Side-chain swaps in a nanobody against a cyanobacterial nucleotidyl transferase domain protein

The surface covered by the nanobody is one face of a helix, together with the loop and strand that follow it. Hydrophobic side chains lie along this face, with acidic and polar ones at its borders. It belongs to a polymerase nucleotidyl transferase domain-containing protein from Cyanophyceae. All structures and outcomes here are computed rather than measured, so real binding may differ.

Target sequence: MLNQPISTVLTQVQQKLKQLYGEQLEKLILYGSQARGTAQPDSDIDILIVLKDVFNYSQESEKISQLIADLCLEYNVLISCAFANSEQLENYDSGFFGNVRKDGLVI

Starting nanobody: EVQLVESGGGLVQPGGSLTLSCAASGFTSDFDSFAWYRQAPGKKRELVAGIDRDGNPRYMDSVKGRFTISRDNAKNSVYLQMNSLRAEDTAVYYCATVIPYYSGFRPTAYKMLWGQGTLVTVSS

In silico complex, binder last:
């Protein structure tokens, strides 16, 4: 069992990313073992950040880095972040996006 | 390799004071925020205090007003001044930070870095 409920961490992620991205944020998707209900006590929290438009992956990763690191430190959890736009999420035929469409939970 | 080394733990009477130090070395990436955690026997490791890159502190409710976290960026060090110590403060204290863990894969991951801990015993 985690020291903090995952729902508390997810609420903080939602609030901070919504503040950072505003209208550019299409949605947030929890995926991986947390979304499937198979997570172990030390499992990562896997988040897909879906943006409305074209983005530069490296720039967006850098933009969120301190925010995510601070949440990890505060809640003693590991949060893994990936980025996509709506077109990639809906249309790309890849194993990663296929699994997210199958198992992901919009948060 | 990044390392965190705690020092300053020891045996102290209730009502007493201790200062813990955390020296950080071996940085290969930005090092923004630090925290002190503690773990009492049979208990989960819990956050005590945190400090961000700007020096803004946060505290768990039970230590507010008694503990002060601070940082000295020139020395790459973080401190925890503990005053008015109580028996329930007895624990191993750990310095912690989080750094990006780059493995060459997406998504971006983060790694928790811990020191080996320093024991604080408040006699009762």
């Amino acid at each position: 069992m985690l020291n903090q409920p995952i729902s508390t961490v997810l609420t903080q992620v939602q609030q901070k990313l919504k503040q950072l991205y505003g209208e550019q944020l299409e949605k947030l998707i929890l995926y991986g073992s947390q979304a499937r209900g198979t997570a172990q006590p030390d499992s990562d929290i896997d988040i897909l950040i879906v943006l409305k438009d074209v983005f530069n992956y490296s720039q967006e990763s850098e933009k969120i880095s301190q925010l995510i690191a601070d949440l990890c430190l505060e809640y003693n959890v590991l949060i893994s972040c990936a980025f996509a736009n709506s077109e990639q999420l809906e249309n790309y035929d890849s194993g990663f996006f296929g699994n997210v469409r199958k198992d992901g939970l919009v948060i | 390799e990044v390392q965190l080394v705690e020092s300053g733990g020891g045996l102290v009477q209730p009502g007493g004071s201790l200062t813990l130090s955390c020296a950080a070395s071996g940085f290969t990436s930005d090092f923004d925020s630090f925290a002190w955690y503690r773990q009492a026997p049979g208990k989960k490791r819990e956050l005590v205090a945190g400090i961000d890159r700007d020096g803004n502190p946060r505290y768990m409710d039970s230590v507010k007003g008694r503990f002060t976290i601070s940082r000295d960026n020139a020395k790459n060090s973080v401190y925890l001044q503990m005053n008015s110590l109580r028996a329930e403060d007895t624990a191993v204290y750990y310095c912690a930070t989080v750094i990006p863990y780059y493995s060459g894969f997406r998504p971006t991951a983060y790694k928790m870095l811990w020191g080996q801990g320093t024991l604080v015993t408040v006699s009762s």

Numbering runs sequentially along each chain and follows no antibody scheme. At the start, Val98, Tyr110 and Met112 of the binder's CDR3 loop cover the target from Ser65 to Asn76, and binder Thr108 pairs its backbone with that of target Cys81. Binder Ser33 in CDR1 hydrogen-bonds to target Asp70, while Arg58 in CDR2 forms a salt bridge with target Glu74.

Round 1 makes the CDR3 swaps V98A and M112I, and predicted binding is weaker. Valine at 98 touches target Ala69, Cys72 and Leu73, whereas alanine reaches only Ala69. Isoleucine at 112 keeps the methionine's contacts with target Leu73 and Asn76. Poorer coverage of the helix is a plausible cause, although the swaps are not tested separately. Both are discarded.

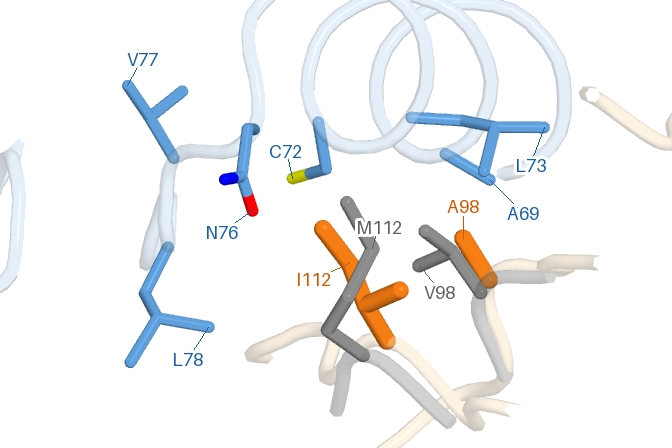
V98A and M112I are shown with old side chains in gray, new ones in orange and target residues, including Ala69, Cys72, Leu73 and Asn76, in blue. Dashes in these pictures mark polar contacts in a single prediction; the description keeps to bonds found in a majority of the models.

In round 2, V98I and Y110R in CDR3 are strongly disfavored by the calculation. The variant cannot be placed reliably on the target. Binder Tyr110 normally lies against target Ser65, Ile68, Ala69 and Cys72, a mostly nonpolar patch that may resist a charged arginine, and isoleucine could add crowding next door. The starting design stays.

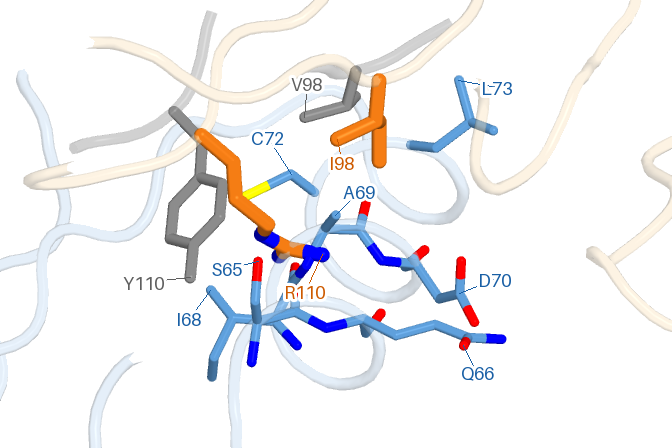
V98I and Y110R, laid onto the earlier pose, beside target Ile68, Ala69, Cys72 and Leu73.

Round 3 combines S103G, P107V and T108A in CDR3 and is predicted to improve binding. The proline's contact with target Ala82 disappears, but the backbones of binder Val107 and Ala108 now hydrogen-bond to target Tyr57, and the pairing with Cys81 survives. Position 103 makes no lasting contact in either form. The loop may settle more easily, though no single swap can be credited. This becomes the best design so far.

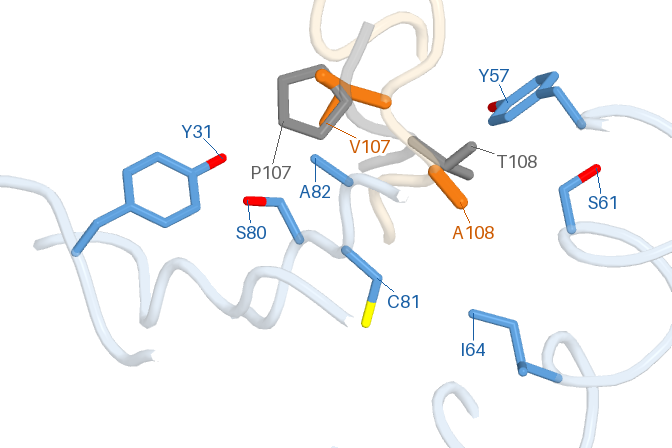
P107V and T108A near target Tyr57, Cys81 and Ala82.

Round 4 brings S33A in CDR1, R53Y in CDR2 and K111V in CDR3, which are expected to reduce affinity sharply. Beforehand, the serine hydrogen-bonds to target Asp70, the arginine does so to Gln66, and the lysine grazes Leu78. Losing those polar bonds may matter, but the variant yields no dependable complex to inspect and is dropped.

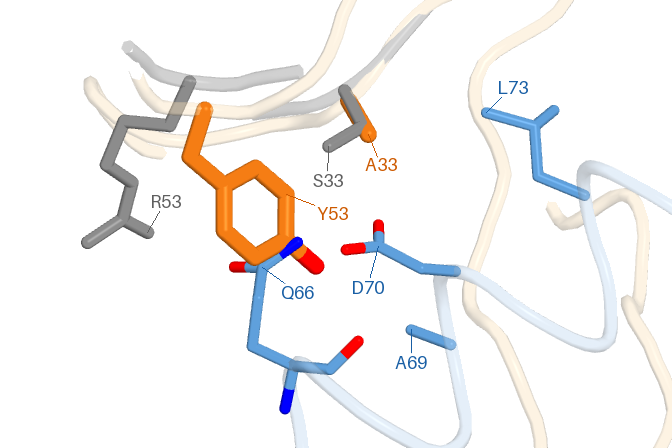
S33A and R53Y, superimposed on the earlier pose, near target Gln66 and Asp70.

With the CDR3 swaps Y101K, Y110L and M112N in round 5, predicted binding is far weaker. The binder's placement becomes uncertain, and the swaps are not kept. Binder Tyr101 has no steady partner, but Tyr110 covers target Ile68 and Ala69, and Met112 covers target Leu73. Smaller or more polar replacements may shield this surface poorly.

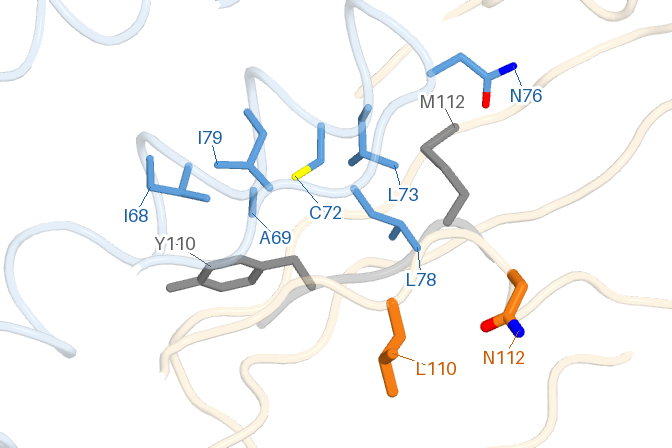
Y110L and M112N with target Ile68, Ala69, Leu73 and Asn76.

Round 6 changes CDR3 by A108L alone and is expected to enhance affinity. Alanine engages target Tyr57 and Cys81 only through its backbone. Leucine keeps those bonds and also nestles against target Ser61, Ile64 and Ser65, apparently filling space between helix and strand. Nearby, binder Tyr110 gains contact with target Cys72 and trades its packing against Ser65 for a hydrogen bond to that residue's backbone. Leu108 is carried forward.

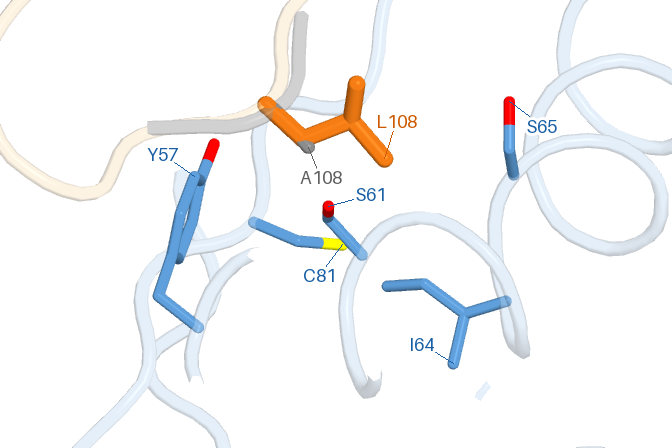
A108L among target Tyr57, Ser61, Ile64, Ser65 and Cys81.

In round 7, P100R and Y110F in CDR3 are favored by the calculation. Where proline only brushes target Ser65, arginine hydrogen-bonds to Ser61 and forms a salt bridge with Glu62. Phenylalanine gives up the tyrosine's hydrogen bond but rests on target Ser65, Ile68, Ala69 and Cys72, suggesting that the ring matters more than the hydroxyl. The charge pair may help too, though neither effect is isolated. Both swaps join the best design so far.

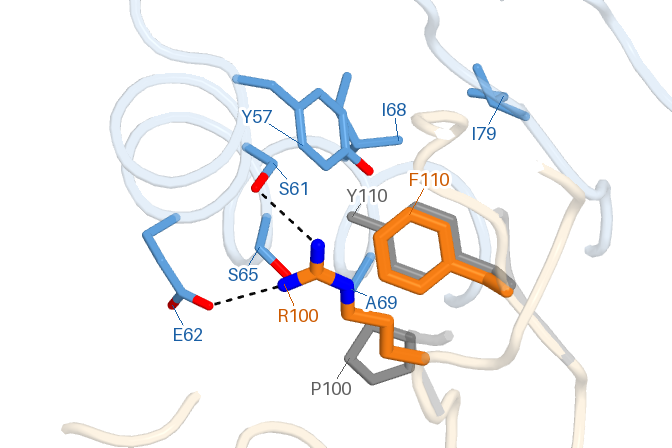
P100R and Y110F alongside target Ser61, Glu62, Ser65 and Ile68.

Round 8 pairs S33L in CDR1 with V107Y in CDR3 and is predicted to impair binding severely. Leucine touches target Ala69, Asp70 and Leu73 but cannot reproduce the serine's hydrogen bond to Asp70. Tyrosine meets target Ala82, while binder positions 107 and 108 lose their backbone bonds to target Tyr57. The binder shifts, bringing its Phe105 against target Phe96 and Phe97. The added packing seems not to repay the lost bonds, and the pair is rejected.

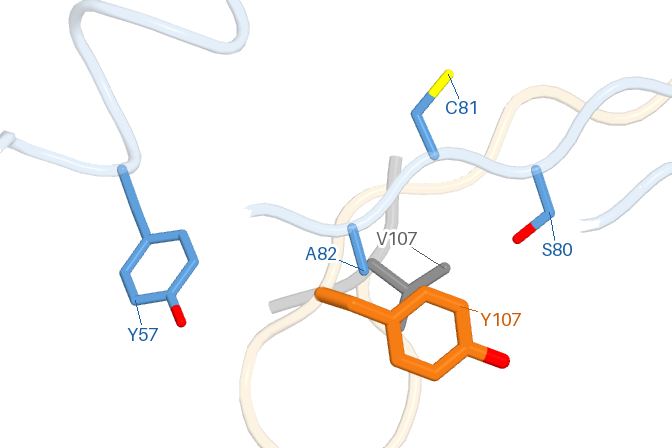
V107Y near target Tyr57, Ser80, Cys81 and Ala82.

Round 9 introduces R58N in CDR2 with R106G and A109R in CDR3, leaving predicted binding about the same. Binder Arg109 forms salt bridges with target Asp44 and Asp46, which the alanine does not reach. However, the bridge to target Glu74 is lost, as is most of the loop's hold on target Tyr57. Gains and losses may cancel, and the swaps are not adopted.

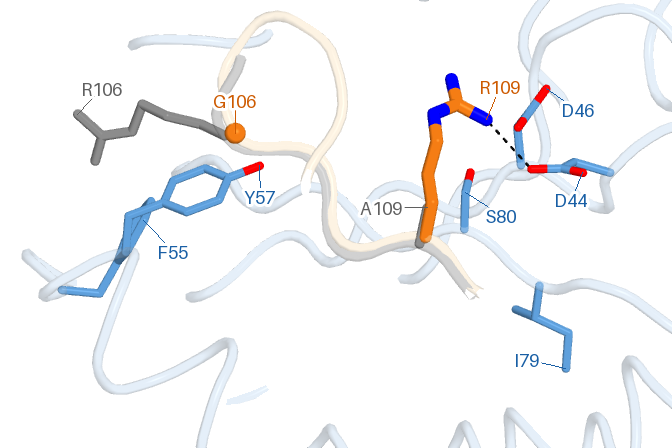
A109R and R106G with target Asp44, Asp46, Tyr57 and Ser80.

In round 10, R58H in CDR2 has little effect on expected affinity. Histidine only skims target Glu74, while binder Phe31 gains contact with target Ser65 and Ala69. The arginine's salt bridge thus seems dispensable or easily offset, as exposed charge pairs often are. The best design so far keeps Arg58.

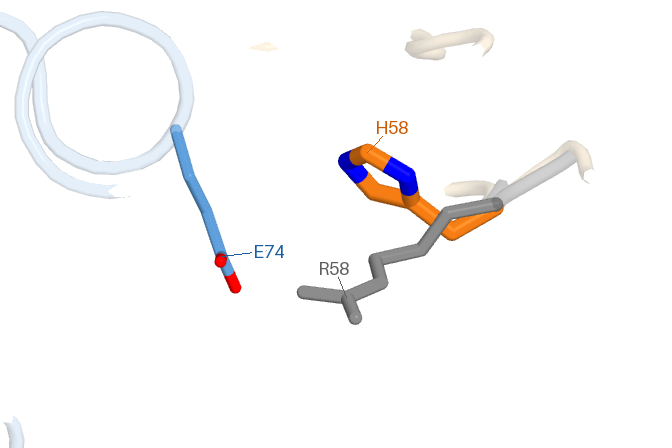
R58H opposite target Glu74.

Round 11 makes D32Y in CDR1 and T97L in CDR3, which are expected to reduce affinity. Tyrosine extends the aspartate's contact with target Gln66 to Ser65 and Ala69, and leucine loses the threonine's faint touch on target Leu73. Elsewhere, binder Asp52 approaches the like-charged target Asp70, and binder Val98 and Leu108 lose some packing. These knock-on changes may outweigh the gain, and neither swap is retained.

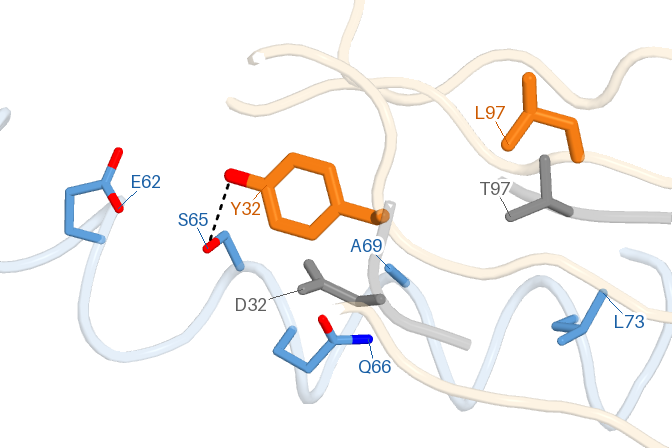
D32Y and T97L near target Ser65, Gln66, Ala69 and Leu73.

In round 12, A35W in CDR1 with R106V and K111F in CDR3 is heavily disfavored by the calculation. No trustworthy binding arrangement emerges, and the set is discarded. Binder Ala35 sits directly against target Leu73, where tryptophan may not fit. Shortening binder Arg106 could also cost its contact with target Tyr57, whereas Lys111 has little contact to lose.

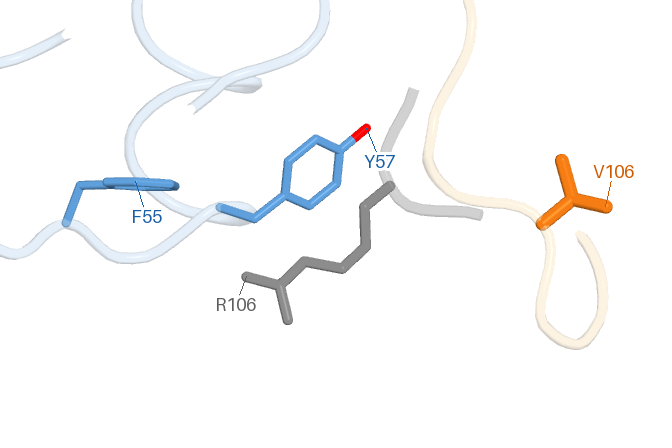
R106V, laid onto the earlier pose, beside target Phe55 and Tyr57.

Round 13 applies L108Y and F110M to CDR3, and predicted binding is much weaker. Tyrosine retains the backbone bonds and still meets target Ser61 and Ile64, though no longer Ser65. Methionine touches the same residues as phenylalanine, and framework Tyr37 loses its bond to the backbone of target Glu74. These modest changes do not explain so large a drop. Leu108 and Phe110 remain in the binder.

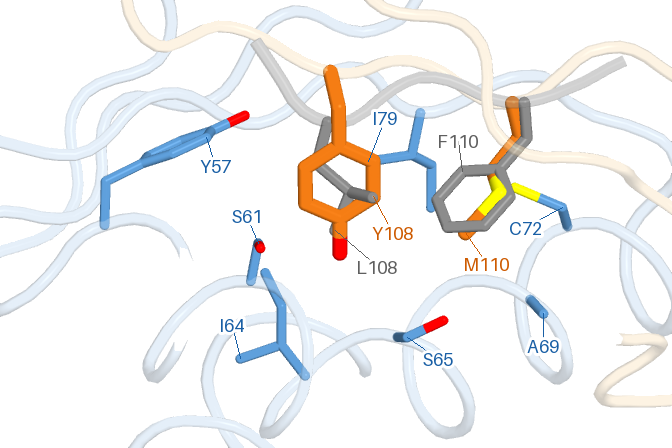
L108Y and F110M against target Ser61, Ile64, Ser65, Ala69 and Cys72.

In round 14, F34V in CDR1 leaves predicted binding essentially unchanged. Either side chain makes only glancing contact with target Leu73, so this position probably adds little to the interface. The phenylalanine stays.

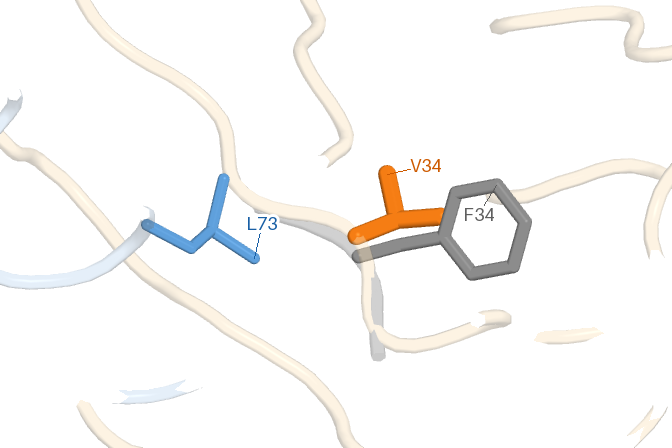
F34V near target Leu73.

Round 15 joins R53T in CDR2 to R100Y in CDR3 and is predicted to impair binding. Threonine sits more fully against target Gln66 than the arginine it replaces. Tyrosine leans on target Ser65 but forfeits the hydrogen bond to Ser61 and the salt bridge with Glu62, the likelier source of the decline. The best design so far is unchanged.

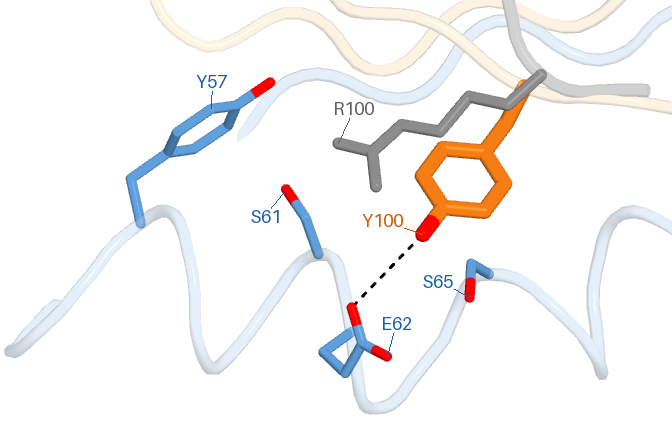
R100Y with target Tyr57, Ser61, Glu62 and Ser65.

Round 16 combines A35L in CDR1 with R100L and Y101K in CDR3, and expected affinity falls greatly. The variant finds no well-defined position on the target and is set aside. Leucine at 35 may crowd target Leu73, and leucine at 100 cannot pair with target Glu62. An indirect effect from binder position 101 is also possible.

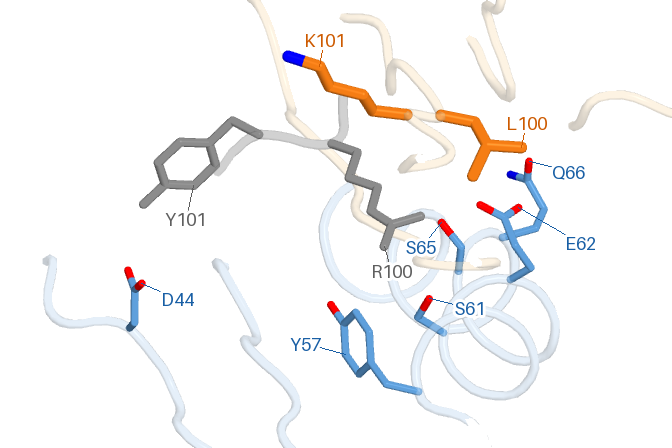
R100L and Y101K, superimposed on the earlier pose, near target Tyr57, Ser61 and Glu62.

In round 17, S33M in CDR1 is disfavored by the calculation. Methionine lies against target Asp70 and Leu73, but the hydrogen bond to Asp70 is gone. Because this swap stands alone, it supports the inference that a small hydroxyl suits the carboxylate better than nonpolar bulk does, in line with rounds 4 and 8. The serine is kept.

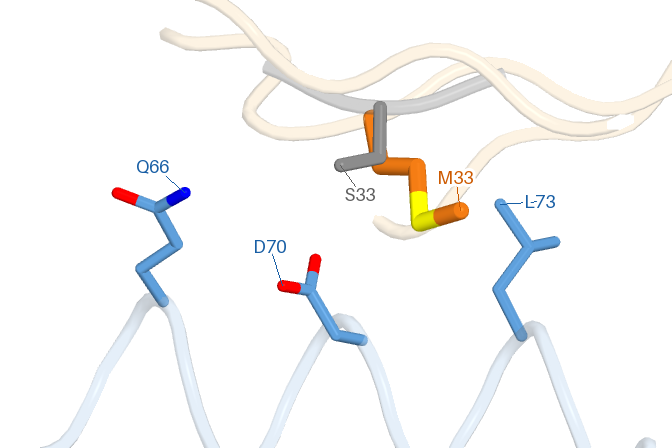
S33M beside target Gln66, Asp70 and Leu73.

The best design overall is that of round 7, carrying P100R, S103G, P107V, T108L and Y110F relative to the start. Its predicted binding is far stronger than that of the starting nanobody, and its interface is modelled with confidence.

Final nanobody: EVQLVESGGGLVQPGGSLTLSCAASGFTSDFDSFAWYRQAPGKKRELVAGIDRDGNPRYMDSVKGRFTISRDNAKNSVYLQMNSLRAEDTAVYYCATVIRYYGGFRVLAFKMLWGQGTLVTVSS

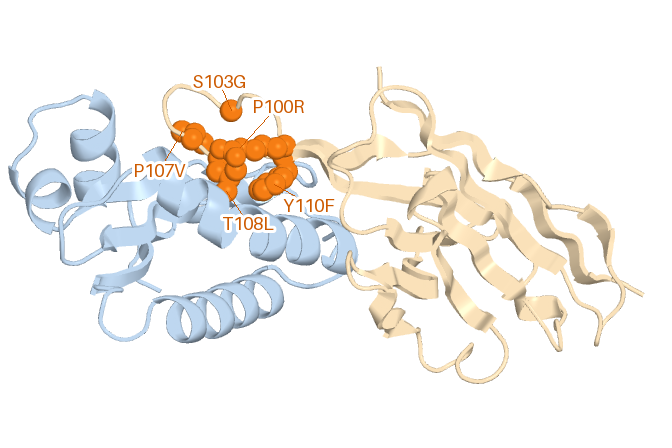
The whole final complex, with the target in pale blue, the binder in pale orange and side chains that differ from the start as orange spheres.

The predictions favor a binder that covers the target helix with closely fitted nonpolar side chains: leucine at 108 against target Ser61, Ile64 and Ser65, an aromatic ring at 110 over target Ile68, Ala69 and Cys72, and binder Ala35, Val98 and Met112 around target Leu73. At the borders they favor a small hydrogen-bond donor at 33 for target Asp70 and, on evidence from combined swaps, arginine at 100 for target Ser61 and Glu62. The favored designs also keep CDR3 backbone bonds to target Tyr57 and Cys81, and framework Tyr37 bonded to the end of the helix. Binder positions 34 and 58 tolerate the replacements tried.

The calculations argue against trading the hydrogen bond at 33 for nonpolar contact. Less certainly, since these swaps come in groups, they discourage bulk at 35, resizing Val98, tyrosine at 107 or 108, and removing the charge at 100 or the ring at 110. Added contact is most clearly favored when it fills available space and leaves the backbone bonds to target Tyr57 and Cys81 intact.